The starting design is a 122-residue nanobody that sits across a helix and neighboring strands of its target, a DUF1795 domain-containing protein from Cystobacterineae.

Target sequence: MTTPNLIKHGALRLSLPEGWLDASQVVAVGPEERGFRPNLVVSIEPLRPGETLAQFTQRSLVHLRRLEGFSLAEERAATFGPHQGVLREYTFRIQGVLMAQYQFQILQNSVGYSFTYCQLPEKMAATRAVAEQFFATAQVSANPELAVSRVNTVLGARW

Starting nanobody: EVQVVESGGGLVQPGGSLRLSCAASGFTFGDSVLQVGWYRQAPGNQHERVAIIALSGFTKYPDSVKGRFTISRDNAKNTGYLQMNSLKSEDTAVYYCATTKLYTDDEFDTYWGQGTQVTVSS

Predicted starting complex, target first:
């Protein structure tokens, strides 16, 4: 854990009062087209001790279901580059306007990372690969040094 | 030790029904199983996903089976199911269950059964 008293972003340093937390997000925005910029938001959340990827992603879904007009189009376990997580695609409305999101959630070192790509629904299928490249190339930690040597006892299965 | 075993395949006439089961052993379903999927492979083809059920209960099917196939899971019995109705000759394939198990280090692996043959023939 870093100190909660300082936010660092490029040349910016912000000292935080005692008890204040860094809730920064990373945001990348794409080229504008027809008045909309697709974007990627990375949210970082320290998790409860012992909270699992399943618990993190399921409570995230509880909050997502509260979005106006929420409709889930995909949910599955996925791997992008070195990252294993849960992938969702869904639509919802902001002030009547239908939006789509493609979200990948991972857990590393008791910290939850949510990579949320937002796009117009009609463009999502053609542009998912942009989001997947972000998911695959993100570097979250230098050291899951424990190569998990969990031996698959399923019959050496190569499908 | 985690294993999954399919059962319930067989020979059926067109229009008939079969129910496939995917029994897991070596663990209890619940929160440790992120998803169960059913896949099929006919000779000369790649695997096709025909159903998935996520931990949340979300299900998805390709158009080729939508409305005819229903996936479910019963956590108390450590078993996933695929109900296949209105079977067509095109459904003839080996059907595989794939169960994605989450481990305590928050990594997961997917375990595949050996497959069960479904043959739809008049």
């Amino acid at each position: 854990m870093t100190t909660p008293n300082l936010i660092k972003h490029g040349a910016l340093r912000l000292s935080l009062p005692e008890g204040w937390l860094d809730a920064s997000q990373v945001v990348a925005v794409g080229p504008e087209e027809r008045g909309f910029r697709p974007n990627l938001v990375v949210s970082i959340e320290p998790l409860r001790p012992g909270e699992t990827l399943a618990q993190f992603t399921q409570r995230s879904l509880v909050h997502l279901r509260r979005l106006e007009g929420f409709s889930l189009a995909e949910e599955r376990a996925a791997t992008f580059g070195p990252h294993q997580g849960v992938l969702r695609e869904y639509t919802f409305r902001i002030q009547g306007v239908l939006m789509a999101q493609y979200q990948f959630q991972i857990l590393q070192n008791s910290v939850g990372y949510s990579f949320t790509y937002c796009q117009l629904p009609e463009k999502m299928a053609a542009t998912r690969a942009v989001a997947e490249q972000f998911f695959a190339t993100a570097q979250v930690s230098a050291n899951p040094e424990l190569a998990v040597s969990r031996v698959n006892t399923v019959l050496g299965a190569r499908w | 030790e985690v294993q999954v075993v399919e059962s319930g395949g067989g020979l059926v006439q067109p229009g008939g029904s079969l129910r496939l089961s995917c029994a897991a052993s070596g663990f209890t379903f619940g929160d440790s199983v992120l998803q169960v999927g059913w896949y099929r492979q006919a000779p000369g083809n790649q695997h096709e996903r025909v159903a998935i059920i996520a931990l949340s209960g979300f299900t998805k099917y390709p158009d080729s089976v939508k409305g005819r196939f229903t996936i479910s899971r019963d956590n108390a019995k450590n078993t996933g199911y695929l109900q296949m109705n209105s079977l067509k000759s095109e459904d003839t394939a080996v059907y595989y269950c794939a169960t994605t198990k989450l481990y305590t280090d928050d990594e997961f692996d997917t375990y595949w059964g050996q497959g069960t043959q479904v043959t739809v023939s008049s």

The binder's CDR1 reaches target Ala54, Arg76 and Ala77, its CDR2 lies along the target strand from Leu72 to Glu75, and its CDR3 covers a patch around target Leu53, Gln84 and Leu107. Numbering runs sequentially along each chain, without an antibody scheme. All structures and outcomes here come from computational prediction, and none has been measured. Each round mutates the current lead, meaning the best binder so far.

Binder Asp31 grazes target Ala54, while binder Tyr103 has no stable partner. How does Asp31Met/Tyr103Glu stack up against the starting design on predicted binding?

It comes out ahead and becomes the current lead. Met31 rests against target Ala54 and Gln55, and Glu103 finds no lasting contact. The pose shifts: binder Asp105 meets target Thr52 and takes over from binder Asp106 in hydrogen bonding to the target's Leu53 backbone. The added packing may help, but neither mutation is tested alone.

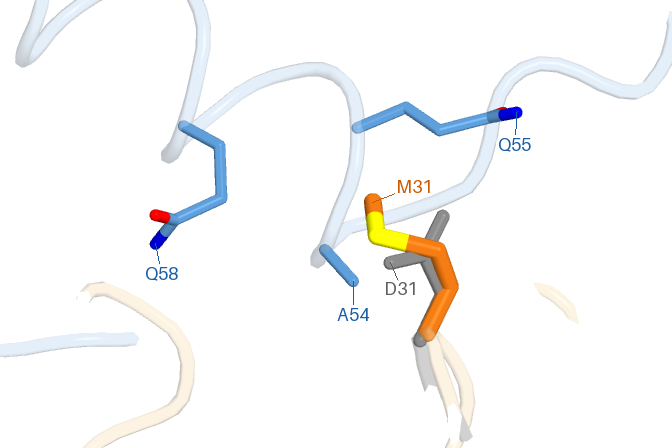
Asp31Met beside target Ala54, Gln55 and Gln58, with the old side chain gray, the new one orange and target residues blue. Throughout, dashed lines are the polar contacts of just the one model drawn; some don't hold up in repeat predictions, and the text doesn't count them.

Binder Gln35 touches target Arg76 and Ala77, hydrogen bonding to the latter's backbone, and binder Ala54 touches target Glu75. Would Gln35Asp/Ala54Ser hurt the modelled grip?

No, it is predicted to improve it, and both mutations carry forward. Asp35 keeps the backbone bond, Ser54 adds a hydrogen bond to target Glu75, and binder Leu34 and Thr100 settle against target Ala77. A hydroxyl beside a carboxylate and an acid near an arginine could both contribute.

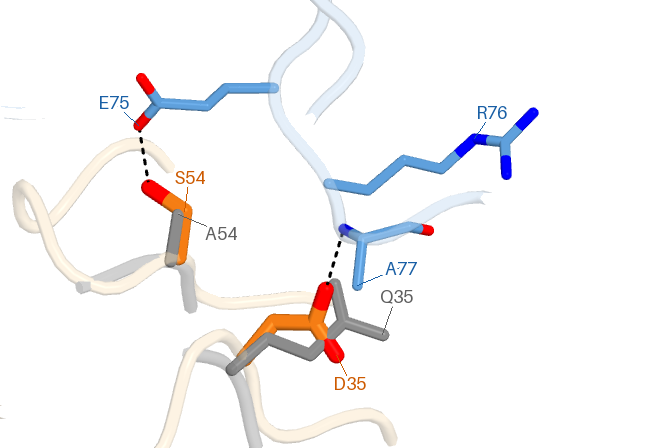
Gln35Asp/Ala54Ser with target Glu75, Arg76 and Ala77.

Binder Ile52 brushes target Glu75 and Arg76, and binder Leu55 leans on target Ala54 and Gln58. Is any binding penalty expected from Ile52Glu/Leu55Ile?

Yes, a large one, so the lead stands. No reliable pose emerges to explain it. Glu52 might repel target Glu75, or isoleucine's earlier branch might fit the helix poorly.

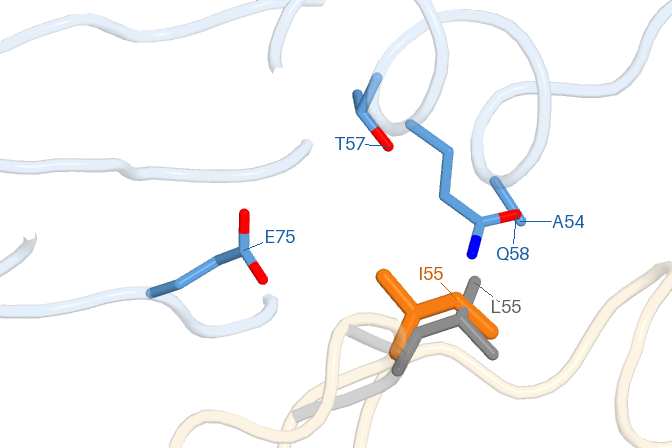
Leu55Ile with target Ala54, Thr57, Gln58 and Glu75.

Binder Ser54 hydrogen bonds to target Glu75, and binder Phe58 spans target Leu72 through Glu75. Is Ser54Lys/Phe58Asn predicted to be beneficial, detrimental or neutral?

Strongly detrimental. The variant cannot be placed with confidence, though a long lysine may crowd the serine's site, and asparagine lacks the ring's broad packing surface.

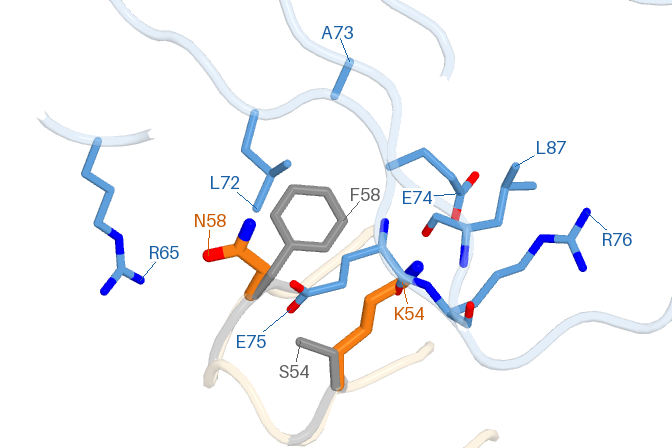
Ser54Lys/Phe58Asn laid onto the earlier design's pose, along target Leu72 through Arg76.

Binder Leu55 meets target Ala54 and Gln58, while binder Phe58 covers target Leu72 through Glu75. Does Leu55Gly/Phe58Met lose computed affinity?

Yes, the predicted loss is large. Gly55 has no steady contact, and Met58 reaches target Leu72 through Glu74 but misses Glu75. Thinner packing on both helix and strand is the likely cause.

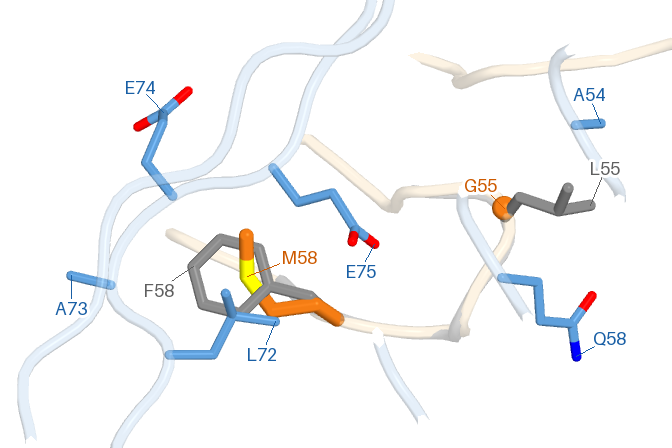
Leu55Gly/Phe58Met with target Ala54, Gln58 and Leu72 through Glu75.

Binder Met31 lies against target Ala54 and Gln55, and binder Asp106 against target Leu107. With Met31Asp/Asp106Gly, would the binder be expected to hold on more firmly?

No, far less firmly in the prediction. Both new residues only skim the target. Binder Leu102 leaves target Leu53, and binder Asp105 loses target Thr52 and its backbone bond to Leu53. Glycine's flexibility may unsettle this stretch of CDR3.

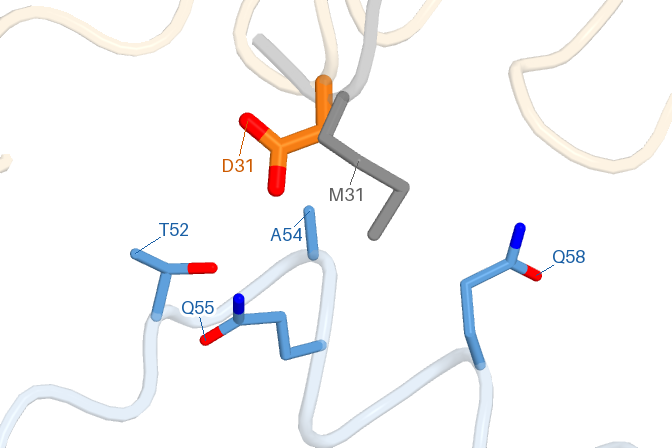
Met31Asp with target Thr52, Ala54, Gln55 and Gln58.

Binder Met31 contacts target Ala54 and Gln55, and binder Leu102 contacts target Leu53 and Ala54. Where does Met31Leu/Leu102Trp stand against the current lead on predicted binding?

Far behind it. Leu31 retains only target Gln55, Trp102 shifts onto target Thr52 and Leu53, and binder Asp105 loses its hold on those two residues. The bulky indole plausibly displaces its loop neighbor.

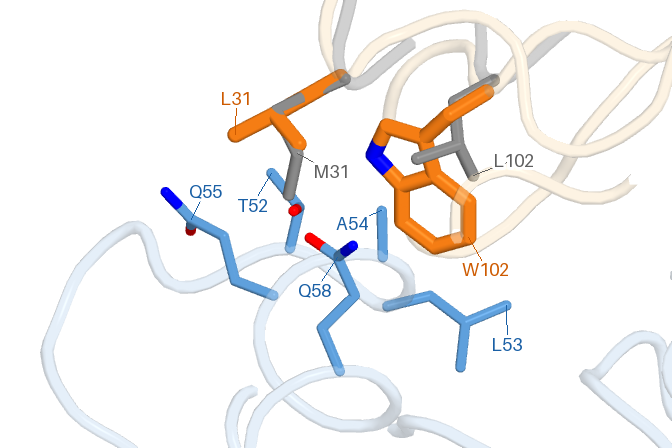
Met31Leu/Leu102Trp with target Thr52 through Gln55.

Binder Leu102 sits on target Leu53 and Ala54, while binder Asp105 touches target Thr52 and pairs backbones with Leu53. Would Leu102Ile/Asp105Gly hurt the modelled grip?

Yes, binding is predicted to weaken. Ile102 keeps only target Ala54, and Gly105 preserves the backbone bond but gives up target Thr52. Binder Phe108 picks up target Leu53, apparently too little to replace the lost packing.

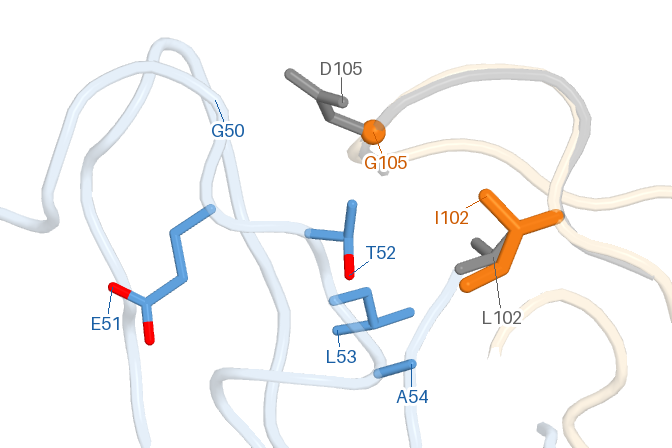
Leu102Ile/Asp105Gly with target Gly50 through Ala54.

Binder Met31 rests on target Ala54 and Gln55, and binder Asp35 hydrogen bonds to the target's Ala77 backbone. Does Met31Val/Asp35Leu carry a predicted binding penalty?

Yes, a heavy one. The pose is too uncertain to interpret, but leucine's side chain cannot accept that hydrogen bond, which may be part of the cost.

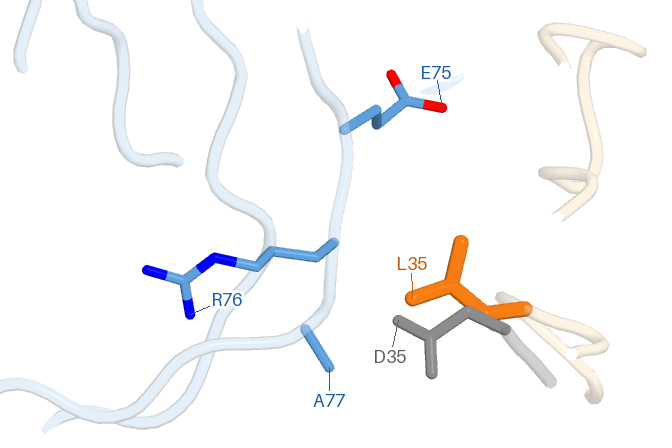
Asp35Leu with target Glu75, Arg76 and Ala77.

Binder Asp106 contacts target Leu107, and binder Glu107 just reaches target Gln84. Which describes the computed effect of Asp106Asn/Glu107Thr: beneficial, detrimental or neutral?

About neutral, so the lead is unchanged. Asn106 keeps target Leu107 and replaces binder Asp105 at target Thr52 and the Leu53 backbone, while Thr107 stays peripheral. The exchange seems even, suggesting that neither negative charge is essential.

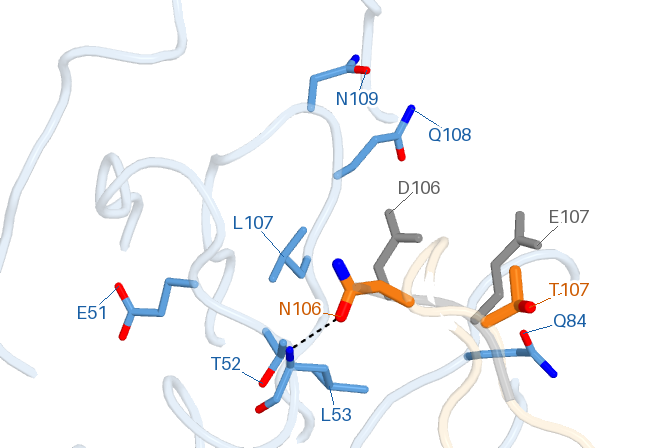
Asp106Asn/Glu107Thr with target Thr52, Leu53, Gln84 and Leu107.

Binder Met31 touches target Ala54 and Gln55, and binder Asp106 touches target Leu107. Does Met31Asp/Asp106Ala lose predicted affinity?

No, it gains predicted affinity and becomes the current lead. Asp31 makes only glancing contact, and Ala106 stays against target Leu107. Binder Ile52 now presses on target Arg76, while binder Lys60 loses a hydrogen bond to the target's Ala73 backbone. This variant differs from Met31Asp/Asp106Gly by one methyl group, so alanine accounts for the wide gap between them, probably by supplying nonpolar contact and restraining the loop.

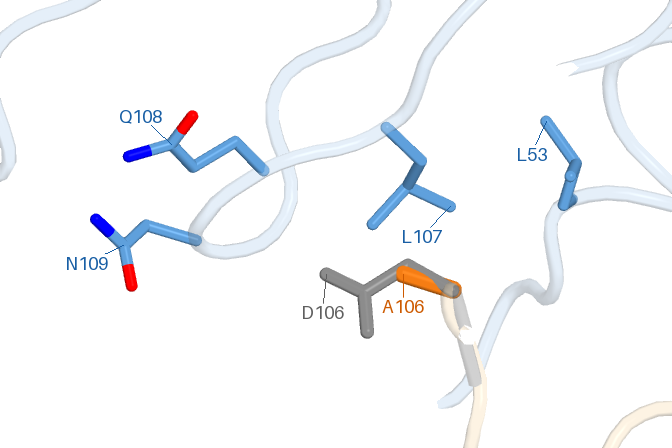
Asp106Ala with target Leu53, Leu107, Gln108 and Asn109.

Binder Leu55 lies on target Ala54 and Gln58, and binder Leu102 on target Leu53 and Ala54. Would Leu55Thr/Leu102Tyr give a firmer modelled hold?

No, a much looser one is predicted. Thr55 scarcely reaches the helix, and Tyr102 keeps only target Leu53. Binder Asp105 loses target Thr52 and Leu53, although binder Lys60 regains its bond to target Ala73. Threonine may be too short, and tyrosine, like tryptophan, too bulky.

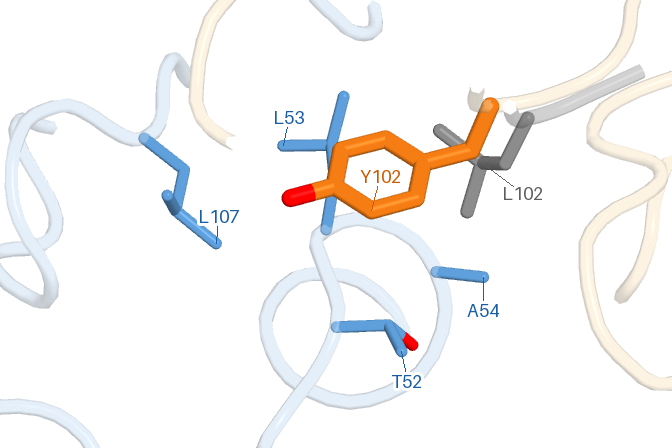
Leu102Tyr with target Thr52, Leu53, Ala54 and Leu107.

Binder Phe58 covers target Leu72 through Glu75, and binder Asp105 engages target Thr52 and the Leu53 backbone. How does Phe58Met/Asp105Phe compare with the current lead on computed binding?

It falls far behind, with no trustworthy pose. Methionine may cover the strand less fully, as it did earlier, and a ring at binder position 105 may crowd the backbone pairing.

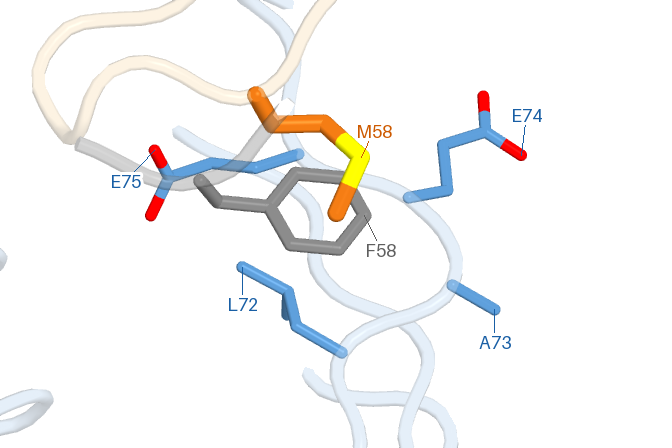
Phe58Met with target Leu72 through Glu75.

Binder Phe58 lines target Leu72 through Glu75, while binder Phe108 nestles against target Ala77, Ala78, Gln84 and Gly85, its backbone hydrogen bonding to Gln84. Would Phe58Leu/Phe108Val hurt the predicted grip?

Yes, severely. The new contacts cannot be read reliably, but two smaller side chains probably cannot cover the surfaces that the rings did.

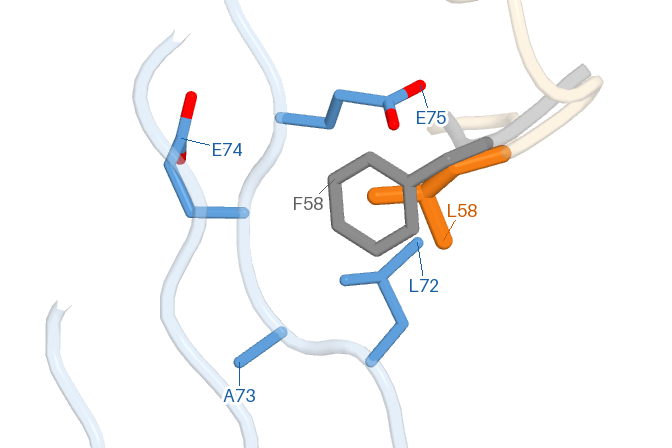
Phe58Leu with target Leu72 through Glu75.

Binder Asp35 touches target Arg76 and bonds to the Ala77 backbone, and binder Ser56 hydrogen bonds to target Glu75. Is a binding penalty predicted for Asp35Ser/Ser56Glu?

Yes, a large one, and the binder's placement is uncertain. Ser35 may fall short of the target backbone, while Glu56 would put a negative charge where a hydroxyl faced target Glu75.

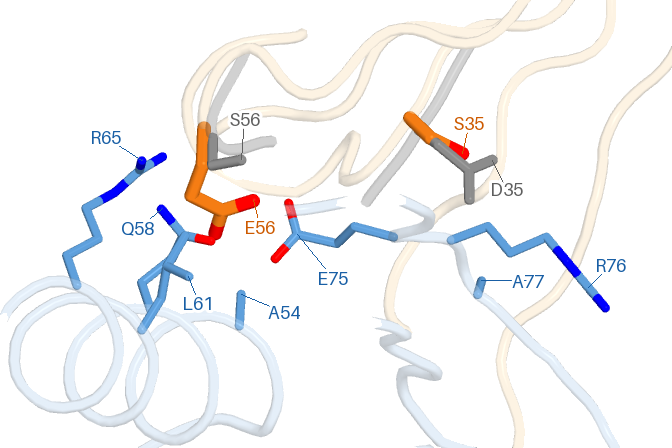
Asp35Ser/Ser56Glu laid onto the earlier design's pose, near target Gln58, Glu75, Arg76 and Ala77.

Binder Asp35 engages target Arg76 and Ala77, and binder Ala106 rests on target Leu107. Is the expected effect of Asp35Ser/Ala106Gly beneficial, detrimental or neutral?

Detrimental by a wide margin, with no dependable structure to inspect. Glycine has already fared worse than alanine here and could again loosen CDR3, leaving the serine's share unknown.

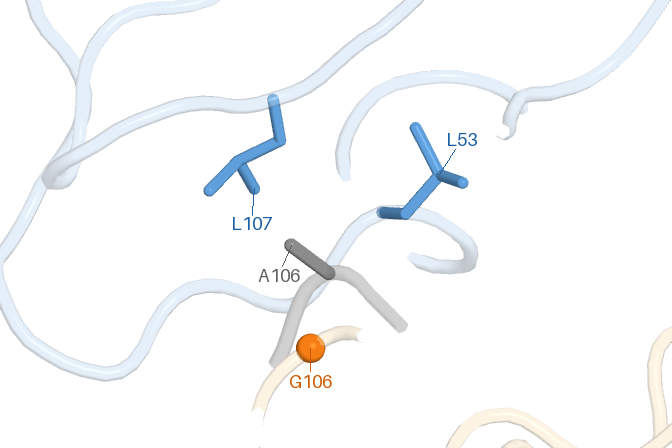
Ala106Gly with target Leu53 and Leu107.

Binder Leu55 contacts target Ala54 and Gln58, and binder Asp105 contacts target Thr52 and the Leu53 backbone. Does Leu55Arg/Asp105Gly lose modelled affinity?

Yes, predicted affinity drops sharply. Without a credible pose the cause is conjecture: arginine may be too long and polar for leucine's site, and glycine would remove side-chain packing.

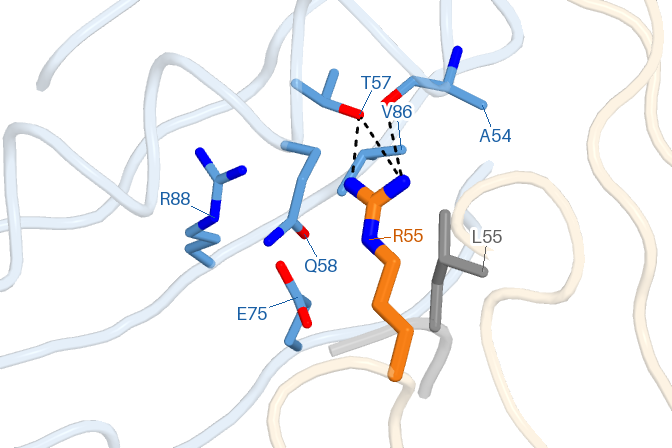
Leu55Arg with target Ala54, Gln58, Glu75 and Arg88.

Binder Ile52 presses on target Arg76, and binder Phe108 on target Ala77, Ala78, Gln84 and Gly85. With Ile52Glu/Phe108Tyr, would the binder be predicted to hold more firmly?

No, far less firmly in the prediction, and its position is unresolved. Glu52 might be partly buried near target Glu75, or tyrosine's hydroxyl might lack room. The two effects cannot be separated.

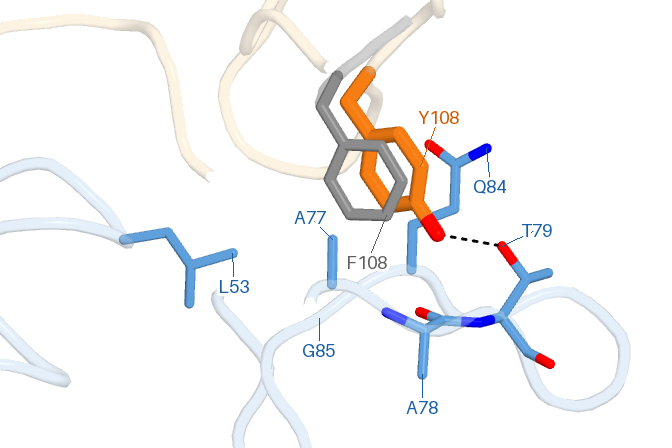
Phe108Tyr with target Ala77, Ala78, Gln84 and Gly85.

The best design overall is the lead from the Met31Asp/Asp106Ala round, which ranks far above the start in predicted binding and has a confidently modelled interface. It carries Gln35Asp/Ala54Ser/Tyr103Glu/Asp106Ala, with binder position 31 back at its starting aspartate.

Final nanobody: EVQVVESGGGLVQPGGSLRLSCAASGFTFGDSVLDVGWYRQAPGNQHERVAIISLSGFTKYPDSVKGRFTISRDNAKNTGYLQMNSLKSEDTAVYYCATTKLETDAEFDTYWGQGTQVTVSS

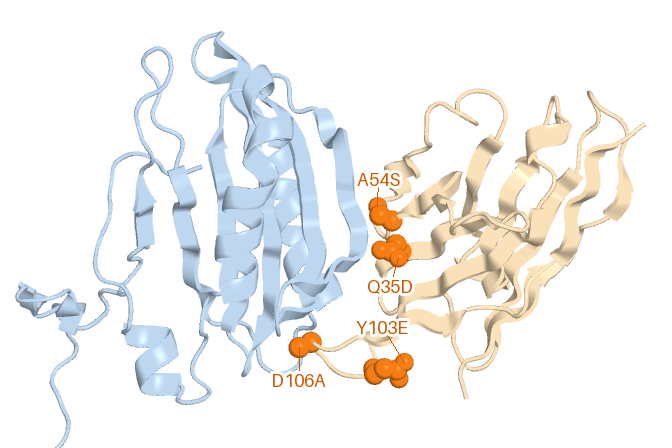
The whole final complex, with the target pale blue, the binder pale orange and side chains that differ from the start as orange spheres.

Against this target, the predictions favor short polar side chains facing the central strand: binder Asp35 at target Arg76 and the Ala77 backbone, and binder Ser54 and Ser56 at target Glu75. Nearby, binder Arg49 and Lys60 form salt bridges with target Glu74, though neither is varied.

Around that center, they favor closely fitted nonpolar groups. Binder Phe58 covers target Leu72 through Glu75, binder Phe108 sits between target Ala77 and Gly85, and binder Ile52 meets target Arg76. Binder Leu55 and Leu102 rest on the helix around target Ala54. In CDR3, the favored designs keep a hydrogen bond to the target's Leu53 backbone, and the best places binder Ala106 against target Leu107.

The predictions most clearly disfavor glycine at binder position 106. With less certainty, because the mutations come in pairs, they also argue against large aromatics at binder position 102, acids at 52 or 56, leucine or serine at 35, and replacing Leu55 or either interface phenylalanine.